# An antibody Fv against a Pseudomonas DUF3203 family protein

The target is a DUF3203 family protein from Pseudomonas: MITLTDINRRQHFLAPNAIARVQEAGTSSQWHGVCAIVHTFDGQMLEVRERAADIARQVGMHREE

The starting Fv, with each chain numbered sequentially: VH: EVQLLESGGGLVQPGGSLRLSCAASGITFDDDDFLYWVRQAPGKGLEWIGSIEDEDGDKTYYADSAKGRFTISRDNSKNTLYLQMNSLRAEDTAVYYCARLTVRGGEPDNLWGQGTLVTVSS VL: DIQMTQSPSSLSASVGDRVTITCQASESISSDNLAWYQQKPGKAPKLLIYRADTLQSGVPSRFSGSGSGTDFTLTISSLQPEDFATYYCQQSTTRDNPRYTFGGGTKVEIK

A model of the two together, with the target as the first chain:
Amino acid sequence: MITLTDINRRQHFLAPNAIARVQEAGTSSQWHGVCAIVHTFDGQMLEVRERAADIARQVGMHREE
Amino acid sequence: EVQLLESGGGLVQPGGSLRLSCAASGITFDDDDFLYWVRQAPGKGLEWIGSIEDEDGDKTYYADSAKGRFTISRDNSKNTLYLQMNSLRAEDTAVYYCARLTVRGGEPDNLWGQGTLVTVSS
Amino acid sequence: DIQMTQSPSSLSASVGDRVTITCQASESISSDNLAWYQQKPGKAPKLLIYRADTLQSGVPSRFSGSGSGTDFTLTISSLQPEDFATYYCQQSTTRDNPRYTFGGGTKVEIK
């Protein structure tokens, strides 16, 4: 499971294979604490505090195991 | 060399207008550049005036002191940010700074100009 | 708008002193939305700290930030000659209708 934190500091636990796309947020969003947008295969969108590169690394690490 | 350079300041009478420009060199403004104006009255602190947070201007915001009188615009093809100031008052006398922010990978890059003085006096 | 109150408005300190500057918001704000700037006379402000506690690239480690809710602190652990300046905190509200407010500033002078 990958742990992600939304803008309200609530934790979300996602299976790595549920993540379809990790998008880096724009400057205004990152300045206000939203660093990435996670898109799931079931069509949900989650704005998170974690950096997109760090999430992508975690997804890649789980797939290699 | 990367810098921002303000111009267009000067002496103006109350009720008058000025247009300030902020030209970038060494960088090119893109649609994610967060551009903004901050002023500082003589001997006083910093006051945010407004920001333009996208190329299209859909995300343009103003301080209450500026609403209805000041207009922020940008022209990325000219690498320039603008501040149109109308209905100027004595309390608008300040050094006006332009600034740019980018945040990539969680890391900010914040660039400021040297400032241009606006004096509103009879 | 959220008011930011800095204390003290000025202070005198010697090289090597530990300096503490506080900033109080009129209502609770996210630590993500709190930044500190340094300004020397005749110069533009310079970003020091963002997200309340994270140093900007190139800022010396003697600077640190802390706090949450309404109370935030900038600390200089051992004051250096180049640190004599005015310091400002800044908050921003939500992304959807952002309003940016600076504190009144704290002038750090040579004792």

Every structure and binding effect described here is a computational prediction, and none comes from experiment.

## Around target Trp31 and His32

The first trial, heavy-chain F34W/T102K, likely ties with the starting design on binding. Phe34 in CDR-H1 rests against target Thr27 and Ser28, and the larger tryptophan also reaches target Trp31 and His32. Position 102 in CDR-H3 only grazes target Thr27 with either side chain. The extra aromatic surface brings no evident gain, so the start remains the working design.

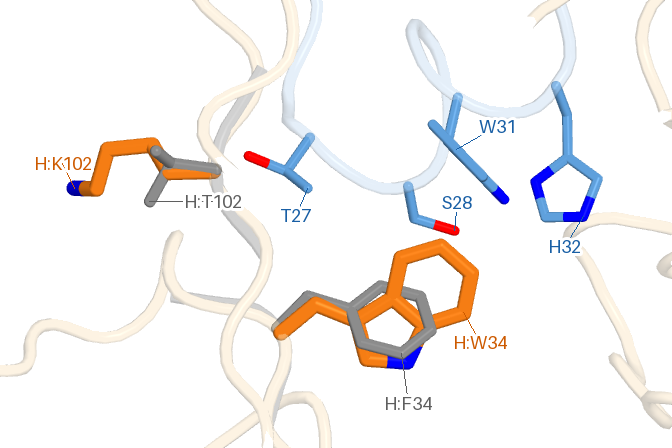
Heavy-chain F34W/T102K beside target Thr27, Ser28, Trp31 and His32, with old side chains gray, new ones orange and target residues blue. Here and below, any dashes link polar atoms that lie close in one sampled model; the text counts only contacts that most of the models share.

With light-chain S92G/R95Y, predicted affinity sinks far below the working design. In CDR-L3, Ser92 hydrogen-bonds to target His32, while Arg95 lies against His32, hydrogen-bonds to target Ser29 and forms a salt bridge with target Glu47. The variant has no reliable pose and is dropped. Losing the hydroxyl or the positive charge could each be responsible.

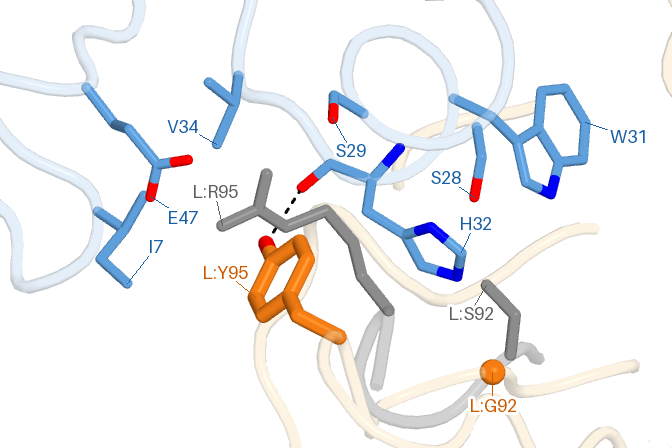
Light-chain S92G/R95Y with target Ser29, Trp31, His32 and Glu47 among the surrounding residues.

Light-chain R99S is predicted to strengthen the interaction, and it is carried forward. Neither side chain at this CDR-L3 position holds a steady contact, so the effect looks indirect. Light-chain Asn33 and Tyr100 gain hydrogen bonds to target His32, and heavy-chain Glu53 settles against target Ser28. Meanwhile light-chain Ser92 lets go of His32, and light-chain Arg51 releases the target Gln30 backbone. Removing a bulky charge may let the loops reseat.

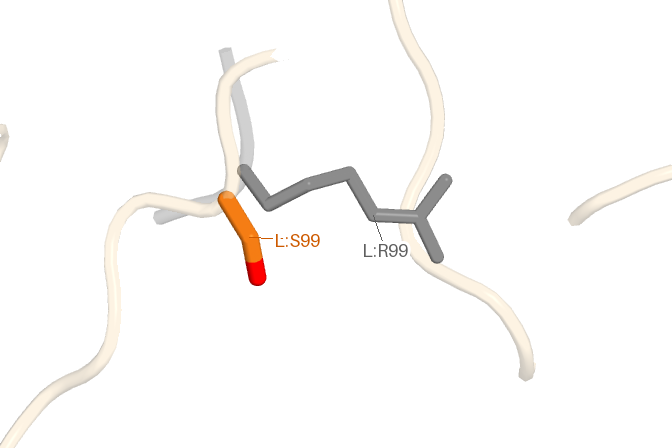
Light-chain R99S, with no target residue near enough to draw.

## CDR-H3 and the neighbouring loops

With heavy-chain V103I and light-chain T93H/T94S in place, the Fv is expected to bind better, and all are kept. Ile103 in CDR-H3 retains valine's backbone hydrogen bonds and packing at target Thr27 and Gln30, and its extra carbon reaches target Trp31. Heavy-chain Phe34 also meets that indole as heavy-chain Pro108 leaves it. In CDR-L3, position 93 still just brushes target His32, whereas Ser94 gains a backbone hydrogen bond to it. The credit cannot be divided.

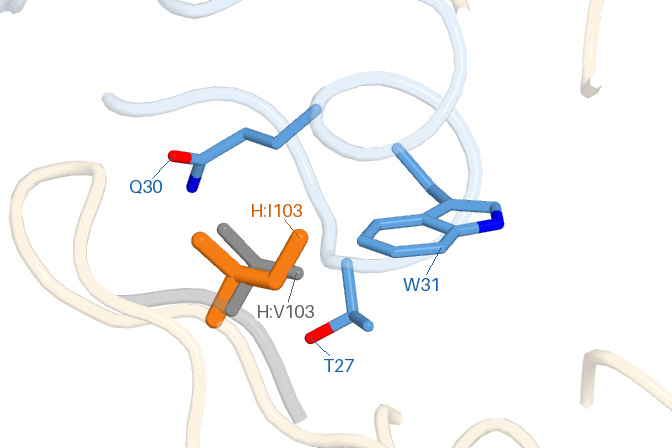
Heavy-chain V103I against target Thr27, Gln30 and Trp31.

Against the working design, heavy-chain E55G/G105Q likely wins on binding, and both substitutions stay. Gly105 in CDR-H3 offers only a backbone hydrogen bond to target Glu24. Glutamine keeps it, adds side-chain hydrogen bonds to Glu24 and the backbone of target Ala52 and Ala53, and packs against Glu24 and Ala53. An amide that both donates and accepts suits this polar patch. Position 55 in CDR-H2 has no steady contact either way, so Gln105 is the likelier contributor, though it is not tested alone.

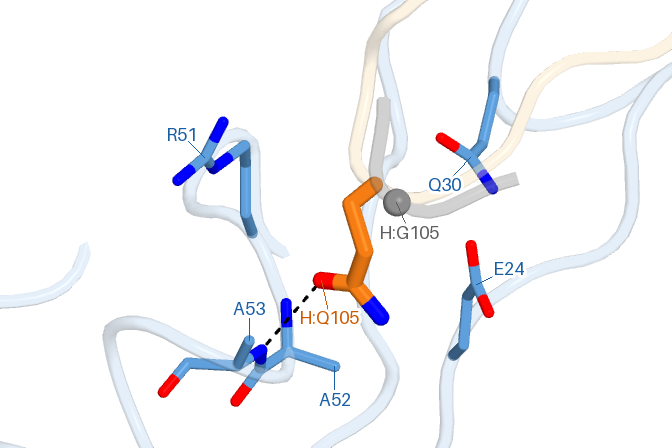
Heavy-chain G105Q among target Glu24, Gln30, Arg51, Ala52 and Ala53.

The light-chain N97D variant's affinity probably stays level with the working design. Neither the amide nor the carboxylate at this CDR-L3 position engages the target steadily, so the new charge has no obvious partner. It is not adopted.

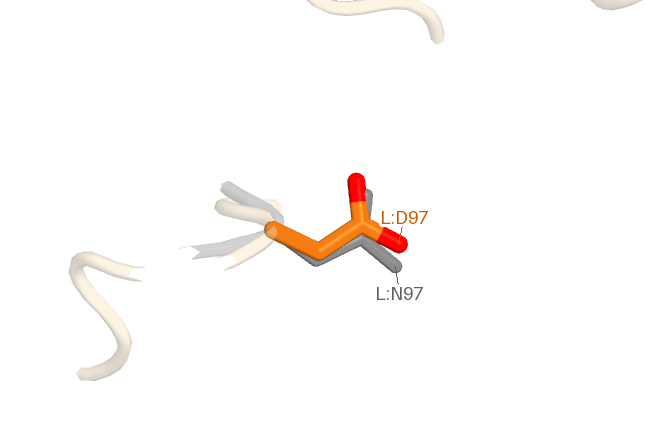
Light-chain N97D, with no target residue close enough to show.

Heavy-chain E107K with light-chain S92R is predicted to weaken the interaction greatly, and the pair is discarded. Glu107 in CDR-H3 sits at the fringe of target Arg51, where lysine brings like charges together. Arg92 preserves the contacts serine now makes with target Trp31 and His32, but light-chain Asn33 loses its bond to the His32 backbone and light-chain Ala35 comes off Trp31. Repulsion and crowding are both plausible causes.

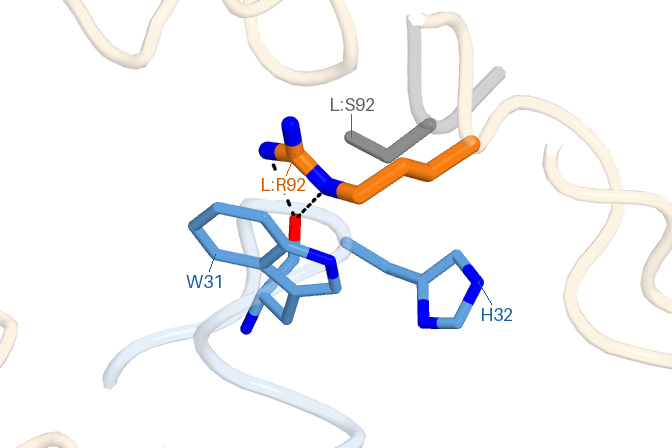
Light-chain S92R next to target Trp31 and His32.

## The light-chain rim and the heavy-chain contacts

With light-chain D53S, the Fv plausibly binds about the same, and the working design stands. This CDR-L2 position has no lasting contact as aspartate or serine. Elsewhere, heavy-chain Gln105 gains a backbone hydrogen bond to target Arg51, while light-chain Arg51 loses one to the target Gly33 backbone.

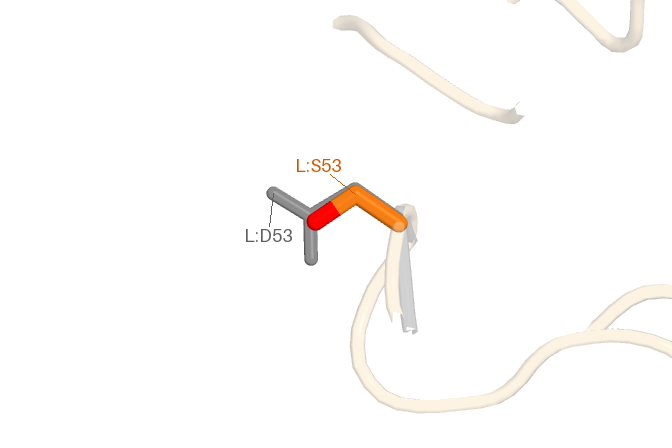
Light-chain D53S, with no target residue within drawing range.

Light-chain S31K likely ties on binding and is left out. Ser31 in CDR-L1 hydrogen-bonds to target Arg9, which lysine, a poor partner for arginine, hardly meets. Light-chain Ser30 takes over the bond, which may explain the tolerance.

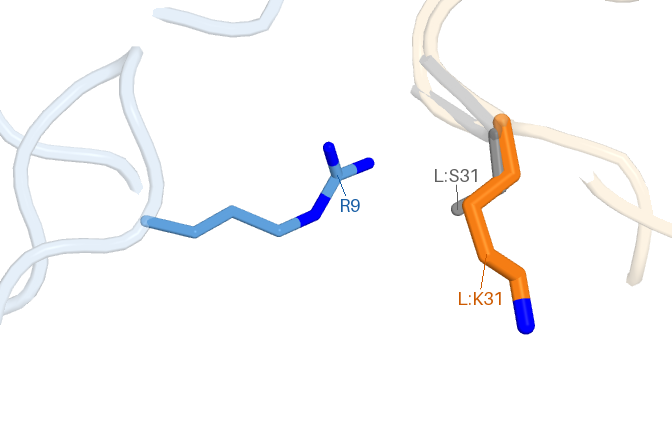
Light-chain S31K near target Arg9.

For heavy-chain I103D, computed affinity falls far below the working design, and isoleucine stays. The variant yields no dependable pose. Ile103 fits against target Thr27, Gln30 and Trp31, and aspartate would put a short, charged group there, costly to strip of water and with no positive partner among them. This lone substitution argues strongly for a nonpolar side chain.

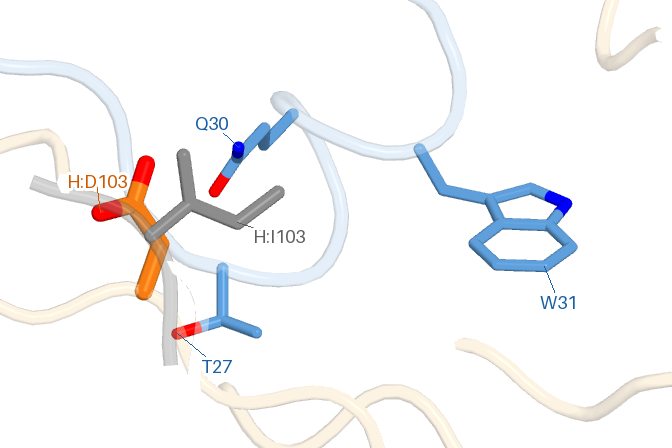
Heavy-chain I103D with target Thr27, Gln30 and Trp31.

Heavy-chain F34W/Q105G with light-chain S30N weakens the modelled interaction sharply and is set aside. Gly105 gives up glutamine's side-chain network at target Glu24, Ala52 and Ala53. Trp34 now touches only target Trp31, losing phenylalanine's contacts with target Thr27 and Ser28, and heavy-chain Asp32 stops packing on Thr27. Asn30 gains a hydrogen bond to target Arg9 as light-chain Ser31 loses its own. The result fits an important role for Gln105, but the tryptophan may share the blame.

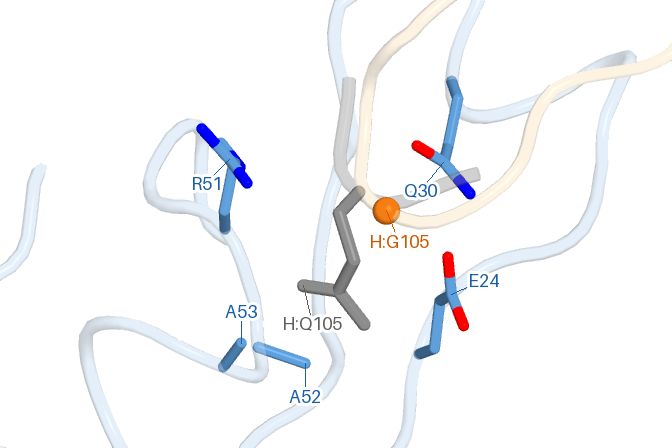
Heavy-chain Q105G beside target Glu24, Gln30, Arg51, Ala52 and Ala53.

With heavy-chain F34W/E53I and light-chain R95K, the Fv is expected to bind far worse, and none is retained. No convincing pose emerges. Isoleucine cannot make the hydrogen bond from Glu53 in CDR-H2 to target Ser28. Lysine keeps the charge of Arg95 for target Glu47 but lacks its flat guanidinium, which may matter against target His32. Trp34 was tolerated in the first trial, though in a different setting, so the cause stays unresolved.

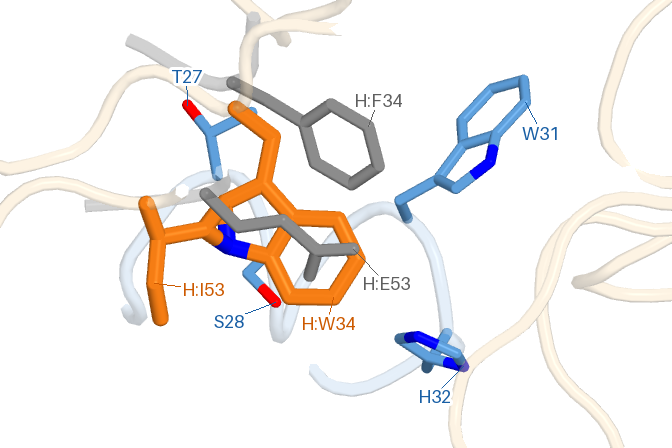
Heavy-chain F34W/E53I laid onto the working design's pose, with target Thr27, Ser28, Trp31 and His32.

## From target Arg9 and Arg49 to the central helix

Against the working design, light-chain S30V/N97D likely ties on binding and is not taken up. Ser30 only skims target Arg9, whereas valine finds a hydrophobic contact with target Ile7. Light-chain Ser31 switches from Arg9 to target Arg49, and light-chain Asp32 loses its salt bridge to Arg49. Asp97 again has no steady contact. CDR-L1 seems to trade one arrangement for an equivalent one.

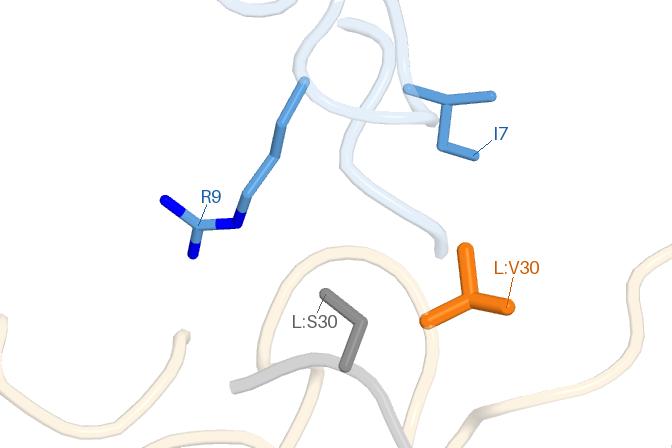
Light-chain S30V near target Ile7 and Arg9.

With heavy-chain D32L and light-chain D32E/R51Q, predicted affinity drops steeply, and the variant is rejected. Its pose is too uncertain to read. Heavy-chain Asp32 lies against target Gly26 and hydrogen-bonds to the side chain and backbone of target Thr27, which a leucine side chain cannot do. Light-chain Asp32 pairs with target Arg9 and Arg49, where glutamate keeps the charge but alters the reach. Light-chain Arg51 bonds to the target Gly33 backbone despite lying near Arg49; any relief of that repulsion by glutamine does not rescue the combination.

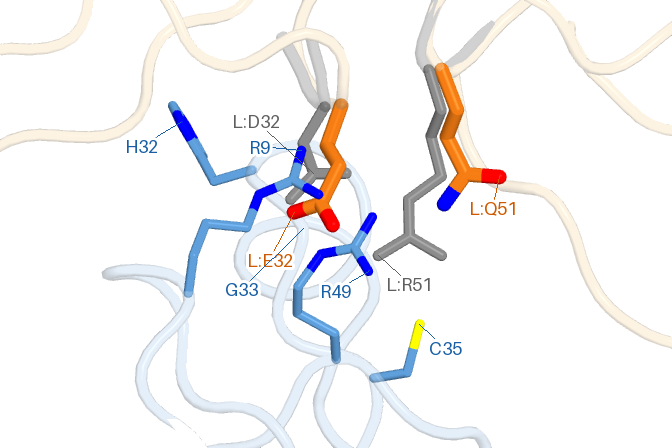
Light-chain D32E/R51Q laid onto the working design's pose, with target Arg9, His32, Gly33, Cys35 and Arg49.

Light-chain S92R alone is predicted to weaken the interaction, so serine stays. Arginine again keeps the contacts with target Trp31 and His32, but its neighbours suffer: light-chain Asn33 loses the His32 backbone, and light-chain Ala35 and Tyr100 lose Trp31. Its bulk probably disturbs their fit. The loss is smaller than with heavy-chain E107K alongside, suggesting that the lysine carries its own penalty.

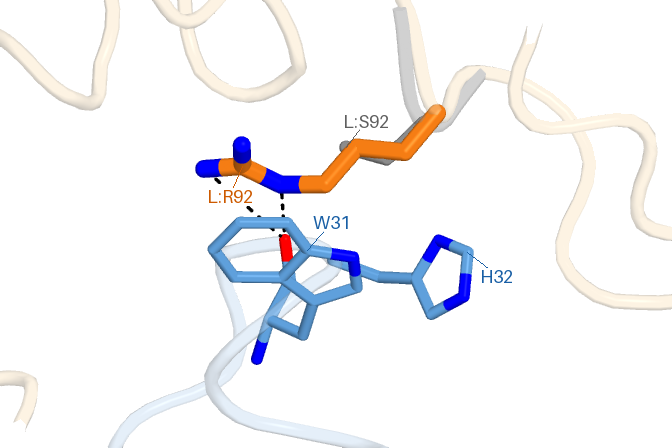
Light-chain S92R alongside target Trp31 and His32.

With heavy-chain I103Q/Q105I, the Fv plausibly binds much worse, and the swap is abandoned. It has no trustworthy pose. A polar amide replaces the hydrocarbon against target Trp31, while isoleucine cannot supply the side-chain hydrogen bonds to target Glu24, Ala52 and Ala53. The loop's composition is unchanged, so where each kind of chemistry sits appears decisive.

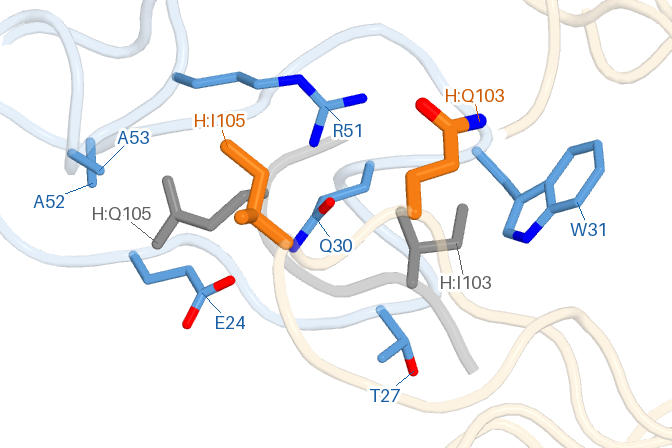
Heavy-chain I103Q/Q105I with target Glu24, Thr27, Gln30, Trp31, Arg51, Ala52 and Ala53.

Light-chain S30T likely ties with the working design and is not kept. Threonine loses even serine's glancing contact with target Arg9, and small gains and losses elsewhere appear to cancel. Like the valine result, this suggests a permissive position at the rim.

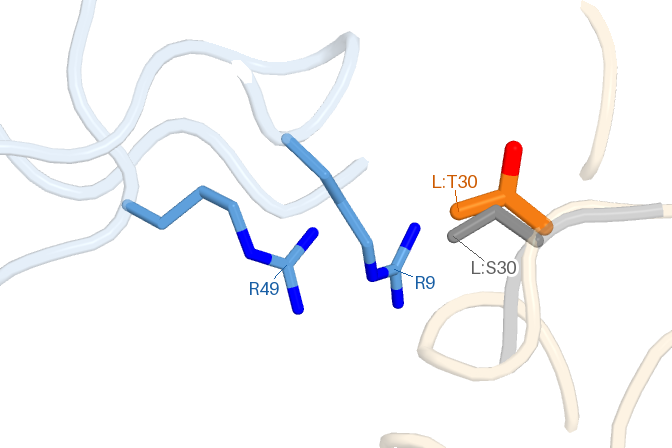
Light-chain S30T near target Arg9 and Arg49.

## What this target wants

The best design carries heavy-chain E55G/V103I/G105Q and light-chain T93H/T94S/R99S. It is predicted to bind far better than the start, with a confidently modelled interface.

Its sequence is: VH: EVQLLESGGGLVQPGGSLRLSCAASGITFDDDDFLYWVRQAPGKGLEWIGSIEDGDGDKTYYADSAKGRFTISRDNSKNTLYLQMNSLRAEDTAVYYCARLTIRQGEPDNLWGQGTLVTVSS VL: DIQMTQSPSSLSASVGDRVTITCQASESISSDNLAWYQQKPGKAPKLLIYRADTLQSGVPSRFSGSGSGTDFTLTISSLQPEDFATYYCQQSHSRDNPSYTFGGGTKVEIK

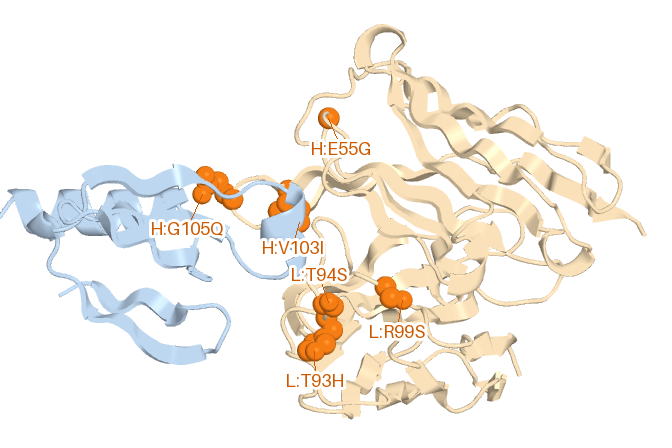
The whole final complex, with the target pale blue, the binder pale orange and side chains that differ from the start as orange spheres.

The predictions favor a close fit around target Trp31 and His32. Heavy-chain Phe34, Leu101 and Ile103 and light-chain Ala35, Leu47 and Tyr100 surround the indole with largely nonpolar surface. The clearest preferences, each supported by a single substitution, are a hydrophobic side chain at heavy-chain 103 and serine over arginine at light-chain 92 and 99.

Around that core, the models favor matched polar groups: glutamine at heavy-chain 105 for target Glu24 and the Ala52 and Ala53 backbone, heavy-chain Asp32 and Glu53 for target Thr27 and Ser28, light-chain Asp32 for target Arg9 and Arg49, and light-chain Arg95 for target Glu47. These were changed only in combinations, so their individual worth is less certain.

The predictions argue against charge at heavy-chain 103, bulk at light-chain 92, loss of the amide at heavy-chain 105 and, more tentatively, positive charge at heavy-chain 107 beside target Arg51. No variant with tryptophan at heavy-chain 34 improves computed binding, and light-chain 30, 31, 53 and 97 tolerate change without offering a predicted gain.